The target is the probable endolytic peptidoglycan transglycosylase RlpA from a Bacteroidota bacterium, and the binder is a nanobody.

Target sequence: MKALLFVFCFFLAMPFEAQRADSIQVGTASFYAGKFEGRKCSSGEIFRQNKLTAAHKTLKFGTWVRVINLRNDSSVIVRINDRLPRSSRRCIDLTKRAAQRLNFLSKGVTKVRIEILKDSLP

Starting nanobody sequence: QVQLVESGGGVVQPGRSLRLSCAASGSVSNIIIMGWYRQAPGKQRELVASILVADGSTNYADSVKGRFTISRDNSKNTMYLQMNSLKPEDTAVYYCYALVLETDSSGTDDIYHYWGQGTQVTVSS

Modelled complex:
Amino acid sequence: MKALLFVFCFFLAMPFEAQRADSIQVGTASFYAGKFEGRKCSSGEIFRQNKLTAAHKTLKFGTWVRVINLRNDSSVIVRINDRLPRSSRRCIDLTKRAAQRLNFLSKGVTKVRIEILKDSLP
Amino acid sequence: QVQLVESGGGVVQPGRSLRLSCAASGSVSNIIIMGWYRQAPGKQRELVASILVADGSTNYADSVKGRFTISRDNSKNTMYLQMNSLKPEDTAVYYCYALVLETDSSGTDDIYHYWGQGTQVTVSS
Repeated sequence: MKALLFVFCFFLAMPFEAQRADSIQVGTASFYAGKFEGRKCSSGEIFRQNKLTAAHKTLKFGTWVRVINLRNDSSVIVRINDRLPRSSRRCIDLTKRAAQRLNFLSKGVTKVRIEILKDSLP
Repeated sequence: QVQLVESGGGVVQPGRSLRLSCAASGSVSNIIIMGWYRQAPGKQRELVASILVADGSTNYADSVKGRFTISRDNSKNTMYLQMNSLKPEDTAVYYCYALVLETDSSGTDDIYHYWGQGTQVTVSS
């Protein structure tokens, strides 16, 4: 009897929160150096510092993500259009525009949480 | 700017169906996601369904999976919510939502959230 109530309550609580948590990645973000302006991204798009785009190790090109700066709770929405080497200590490299929106330009790097946009709508 | 206009709400008996529509106008070429939210009296607003414009992939709240279907007609910039097997728990004001990328004259991107005014859905015997 007690186990059935626990399972029932656990089932009602799990579907929304657990699935959203499974989309979360935590790691270090930085942003592109100015010399990359006008170069071709791995997707074939031309890199622009004033766009809301990013490089990621594995996410499919065209994926929209929310990036949350864990230092200050600011967030930005970016589209993945470039590749970051798997050996990198960073999980995401952002355009200058995105880093400005996250308020970490002066620090150069910050800790972030990354969520797939369609799974992180308010 | 984007304008969202909902229609199709009403009063229906349990087990029946309704189809909501949301017409988008304005800067509609830059919509990233469209979706439906609902808010019942005394409850927080919750996401019901969303559709990613670029590839049509969808997401649903667990409470509506298998009963509701979101779709979009690109040629009319109109999103739909087909609501089958309606339950009293589905009673709420339903809001159209759009997430939009807007680029200014200097080429700088920003993200904006747009909401419709809502349409009432009431499921009662």

Residues are numbered sequentially along each chain, so the nanobody numbers follow no antibody scheme. All structures and binding outcomes here are computed from models, and none has been tested by experiment.

The site on the target combines a greasy surface with a polar, largely basic one. Trp64, Ile77, Leu117, Leu121 and Pro122 offer hydrophobic contact, and Leu52 adds to it from a loop. Asn50, Lys51, Arg97, Arg101 and Lys118 supply polar groups and positive charge.

In the starting nanobody, CDR1 places Ile32 against target Trp64 and Ile33 against target Leu117, Lys118 and Leu121. Framework residues Tyr37 and Leu47 reach target Pro122 and Leu121, while Asn59 in CDR2 hydrogen-bonds to the backbone of target Lys118. CDR3 contributes the most. Its Leu99 meets target Ile77 and Leu117, Leu101 meets Trp64, and Ile111 meets Leu52 and Ile77. The backbones of Ser106 and Gly107 bond to target Asn50, and that of Gly107 also to Lys51. Thr108 rests on target Arg97. Asp109 pairs with Lys51 and bonds to the Leu52 backbone through its side chain, while its own backbone bonds to Asn50 and Arg97. Asp110 forms salt bridges with target Arg97 and Arg101.

## L101Y + T108L + D109N

The status of this CDR3 variant is that predicted affinity is much diminished versus the working design, which stays as it is. Tyr101 keeps the contact with target Trp64 and adds Leu52, including a hydrogen bond to its backbone. Leu108 makes only marginal contact with Asn50 and Arg97. Asn109 still touches Lys51 and bonds to Arg97 through its backbone, but the links to Asn50 and Leu52 are gone. Those losses at position 109 probably outweigh what Tyr101 gains, though the three mutations are not separated.

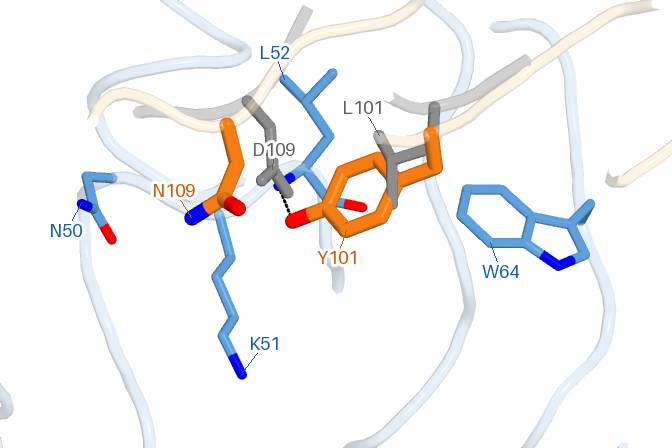
Close-up of L101Y and D109N, with the old side chains gray, the new ones orange, and target residues Asn50, Lys51, Leu52 and Trp64 blue. Each close-up shows one of several predicted models, with close polar atoms joined by dashes; the text follows the consensus of the predictions, so the two can differ.

## D110Q

Measured against the working design, this single CDR3 mutation is predicted to underperform, and it is not carried forward. Asp110 forms salt bridges with target Arg97 and Arg101; Gln110 keeps only a hydrogen bond to Arg97. Nearby, Thr103 gains a hydrogen bond to target Lys51, while Ile111 loses Ile77. The likely reason for the drop is charge: neutral glutamine cannot pair with two arginines as aspartate does.

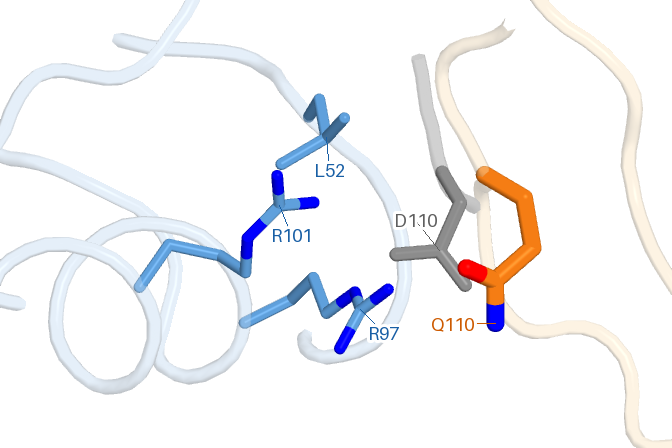
Close-up of D110Q with target residues Leu52, Arg97 and Arg101.

## I32V + I33D + N59K

Relative to the working design, binding is predicted to deteriorate greatly, so the variant is dropped. In the working design, Ile32 covers target Trp64, Ile33 sits against Leu117, Lys118 and Leu121, and Asn59 bonds to the Lys118 backbone. The variant has no reliably modeled pose, so its new contacts cannot be read. Placing charged Asp33 where isoleucine met two leucines is a plausible cause, but the mutations are not tested apart.

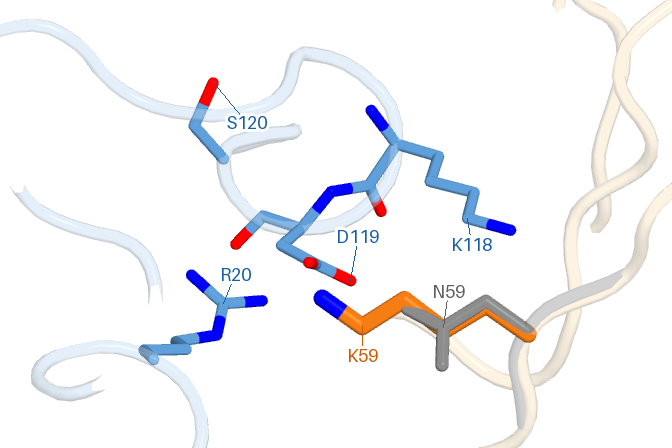
Close-up of N59K, with the variant laid onto the earlier design's pose, and target residues Arg20, Lys118, Asp119 and Ser120.

## S50E + L101V + D109N

This variant is likely a large setback, and the working design is unchanged. Nanobody Ser50, in CDR2, lies only at the edge of target Lys118 and Leu121. Leu101 covers Trp64, and Asp109 holds Asn50, Lys51, Leu52 and Arg97. No dependable pose emerges for the variant. Valine is smaller than leucine and may cover Trp64 less well, but the model cannot divide the loss among the three positions.

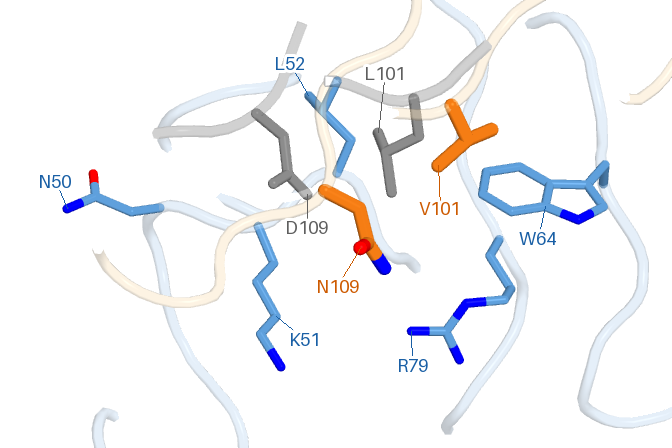
Close-up of L101V and D109N with target residues Asn50, Lys51, Leu52, Trp64 and Arg79.

## T108H + I111V

Owing to these two CDR3 mutations, the complex is predicted to weaken, and the working design stands. His108 keeps the contact with target Arg97 and adds Asn50. Val111 still meets Ile77 but no longer Leu52, which fits its smaller side chain. That lost contact may contribute, but the pair is tested only together.

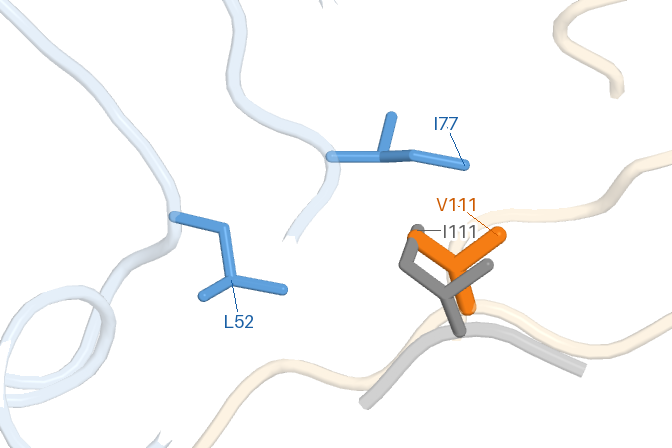
Close-up of I111V with target residues Leu52 and Ile77.

## I111T

The status of this single mutation is that predicted affinity improves over the working design, and Thr111 is carried forward. Ile111 lies firmly against target Leu52 and Ile77, whereas Thr111 only grazes them, along with Arg101. The contacts therefore do not explain the gain. Threonine is smaller and more polar than isoleucine, so a large greasy side chain appears unnecessary here.

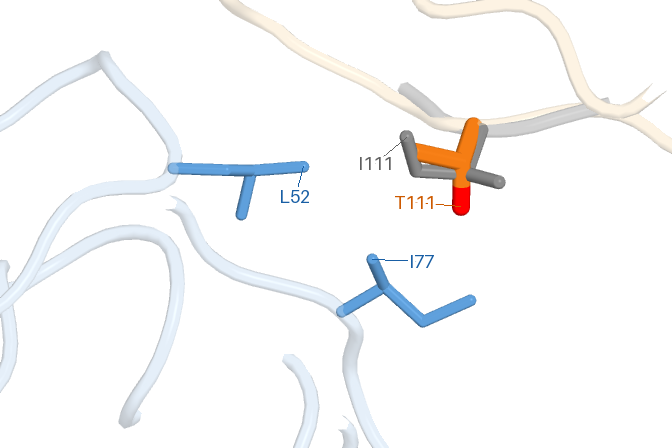
Close-up of I111T with target residues Leu52 and Ile77.

## S106H + D110Q

Set against the working design, this variant is predicted to underperform by a wide margin, and neither mutation is kept. Before the change, the Ser106 backbone bonds to target Asn50 and Asp110 pairs with Arg97 and Arg101. Afterward, the model gives no trustworthy pose. Losing the negative charge at position 110 probably hurts, as it faces two arginines; the share due to His106 is unknown.

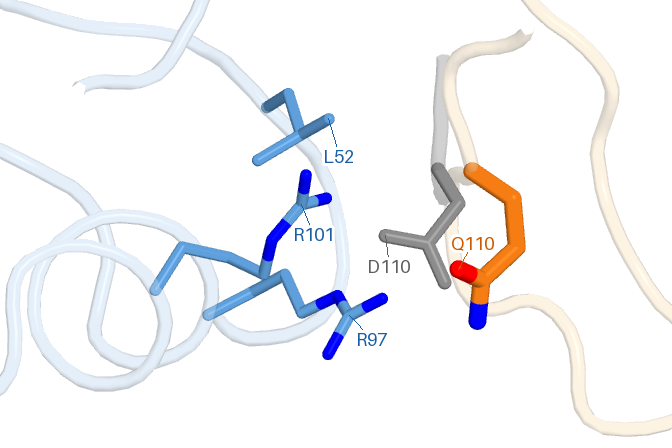
Close-up of D110Q with target residues Leu52, Arg97 and Arg101.

## I32V + S50R + S106I

Relative to the working design, binding is predicted to deteriorate severely, and the design is left as it was. The mutations touch three loops: Ile32 on target Trp64, Ser50 at the margin of Lys118 and Leu121, and Ser106 with its backbone bond to Asn50. The variant's pose is too uncertain to interpret. Arg50 brings positive charge near Lys118, which may be unfavorable, but no mutation can be singled out.

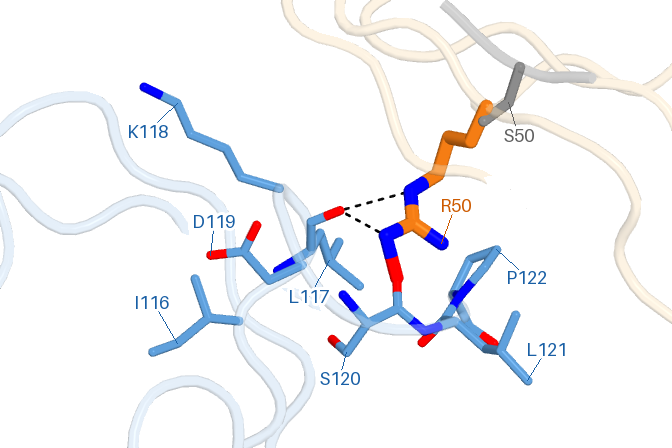
Close-up of S50R with target residues Ile116, Leu117, Lys118, Asp119, Ser120, Leu121 and Pro122.

## L101R + T103W + D109S

This CDR3 variant is likely a major setback, and it is not adopted. In the working design, Leu101 now lies lightly against target Leu52 and Trp64, Thr103 skirts Lys51, and Asp109 keeps its full set of contacts. The variant yields no settled pose. Serine is shorter than aspartate and uncharged, so it probably cannot replace the side-chain links to Lys51 and Leu52; the other two mutations may also contribute.

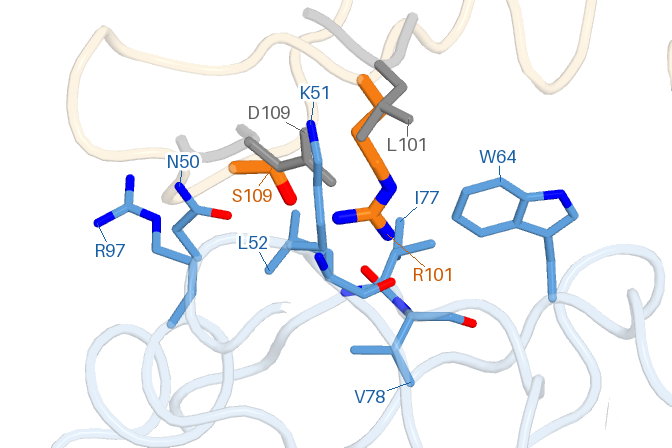
Close-up of L101R and D109S, with the variant laid onto the earlier design's pose, and target residues Asn50, Lys51, Leu52, Trp64, Ile77, Val78 and Arg97.

## S106N + T108V

Owing to this pair, the complex is predicted to strengthen, and both mutations join the working design. Asn106 gives up the backbone hydrogen bond to target Asn50 and stays only in light contact with it. Val108 keeps Arg97 and adds Asn50, and Ile33 in CDR1 regains contact with Lys118. The broader contact of Val108 may help, but the two mutations are not tested separately.

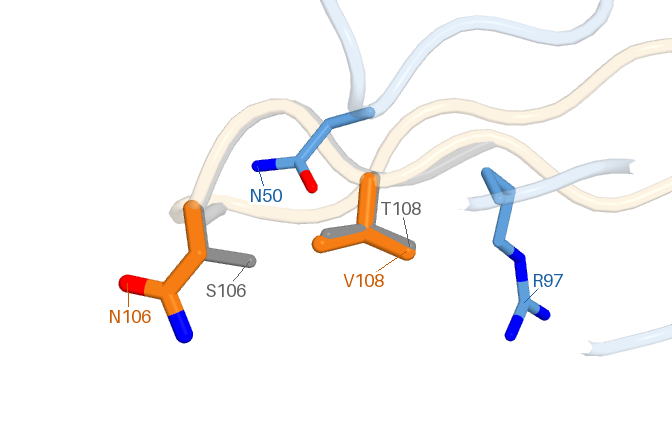
Close-up of S106N and T108V with target residues Asn50 and Arg97.

## D109E

The status of this single mutation is that predicted affinity is retained from the working design, which keeps Asp109. Glu109 preserves the contacts with target Asn50, Lys51, Leu52 and Arg97, except that the salt bridge with Lys51 is no longer seen. The Asn106 backbone again bonds to Asn50. Both residues are acidic, which probably explains why one substitutes for the other so easily.

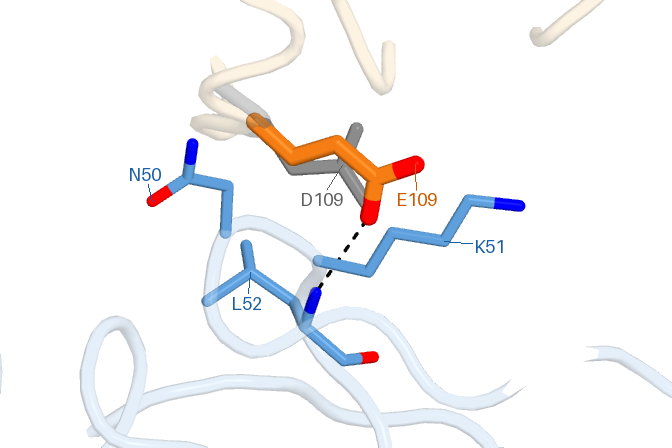
Close-up of D109E with target residues Asn50, Lys51 and Leu52.

## G107A

Against the working design, this single CDR3 mutation is predicted to underperform, and Gly107 remains. Gly107 sits lightly against target Asn50 and Lys51; Ala107 keeps only a slight contact with Asn50. The added methyl group is small, but it may be poorly accommodated where glycine has no side chain at all.

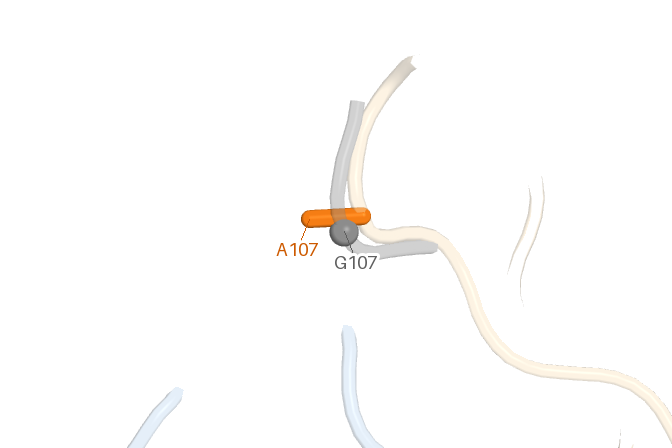
Close-up of G107A, where no target residue is close enough to be drawn.

## N30G + D109E + Y112K

Relative to the working design, binding is predicted to improve, and all three mutations are carried forward. Glu109 behaves as it does alone, keeping Asn50, Lys51, Leu52 and Arg97 without the Lys51 salt bridge. Positions 30 and 112 have no steady target contact before or after. Elsewhere, Tyr37 meets Pro122, Leu101 settles on Trp64, and the Asn106 backbone bonds to Asn50. Since D109E alone is neutral, the gain seems to need Gly30, Lys112 or the combination, but the contacts do not show how.

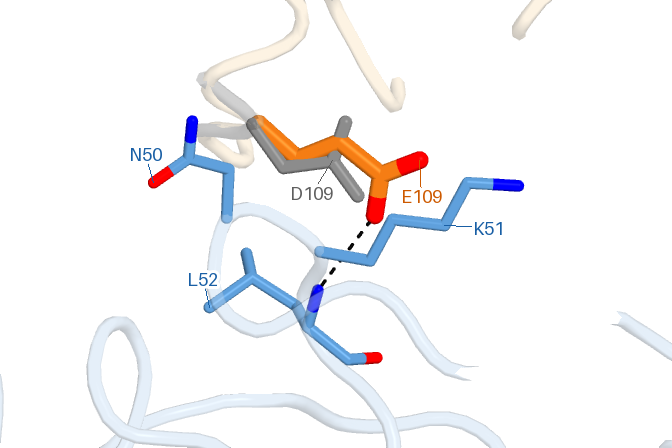
Close-up of D109E with target residues Asn50, Lys51 and Leu52.

## I33Q + N106Q + E109I

This variant is likely a large setback, and the working design is retained. It replaces Ile33, which meets target Leu117, Lys118 and Leu121; Asn106, whose backbone bonds to Asn50; and Glu109, which bonds to the Leu52 backbone. The model finds no convincing pose. Isoleucine cannot make the side-chain hydrogen bond that Glu109 makes, a probable part of the loss, though the three effects remain mixed.

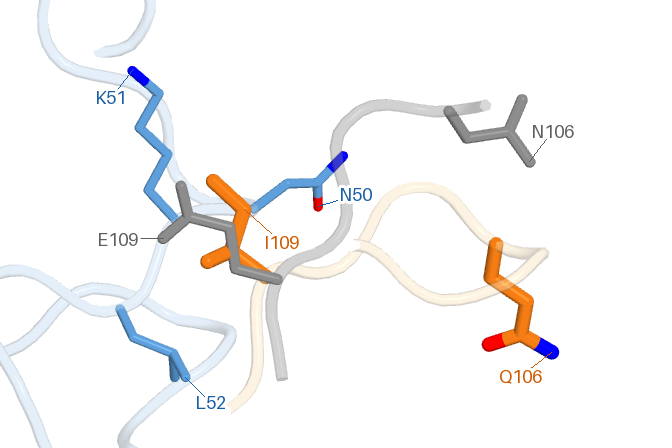
Close-up of N106Q and E109I, with the variant laid onto the earlier design's pose, and target residues Asn50, Lys51 and Leu52.

## L99W + D110I

Owing to these two mutations, the complex is predicted to weaken greatly, and neither is kept. The nanobody also adopts a different pose. Trp99 leaves target Ile77 and Leu117 for Trp64, Asp119, Ser120 and Leu121, with a hydrogen bond to Asp119. Ile110 has no steady contact, so the salt bridges with Arg97 and Arg101 disappear. An uncharged side chain cannot restore them, which probably contributes to the loss.

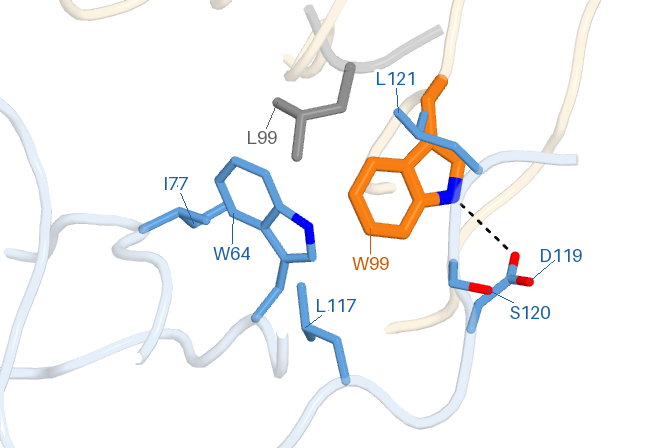
Close-up of L99W with target residues Trp64, Ile77, Leu117, Asp119, Ser120 and Leu121.

## Final design

The best design is the one carrying N30G, S106N, T108V, D109E, I111T and Y112K. It is predicted to bind far better than the starting nanobody, and its interface is modeled with confidence.

Final nanobody sequence: QVQLVESGGGVVQPGRSLRLSCAASGSVSGIIIMGWYRQAPGKQRELVASILVADGSTNYADSVKGRFTISRDNSKNTMYLQMNSLKPEDTAVYYCYALVLETDSNGVEDTKHYWGQGTQVTVSS

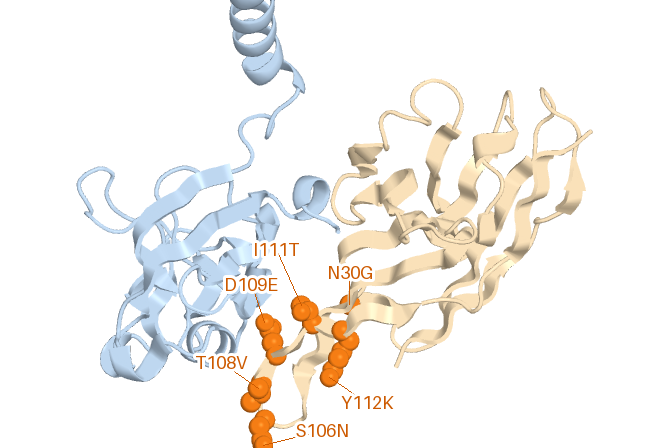
The whole final complex, with the target pale blue, the nanobody pale orange, and the side chains that differ from the start shown as orange spheres.

## What this target wants from a binder

The predictions favor an acidic pair in CDR3. At position 110, aspartate faces target Arg97 and Arg101, and the neutral glutamine is worse even as a single mutation. At position 109, aspartate and glutamate serve equally well alone, so the salt bridge with Lys51 seems dispensable. Asparagine, serine and isoleucine there appear only in losing combinations.

Around this pair, the predictions favor glycine at 107 over alanine, and threonine at 111 over isoleucine. Valine at 108 and asparagine at 106 are favored as a pair, with their separate shares unknown. Histidine, isoleucine and glutamine at 106 all occur in variants that do much worse, but never alone.

Hydrophobic side chains suit the greasy surface: Ile32 and Leu101 on target Trp64, Ile33 near Leu117 and Leu121, and Leu99 on Ile77 and Leu117. Every replacement tried at these positions belongs to a losing combination, so keeping them is the cautious choice rather than a proven need. The same caution covers Asn59, which bonds to the Lys118 backbone, and Ser50, where both glutamate and arginine accompany large losses.

The clearest thing to avoid is removing the negative charge that faces the two arginines. Contact alone is also an imperfect guide: I111T loosens its contacts yet is predicted to help, and the gain that accompanies N30G and Y112K arises without either residue steadily touching the target.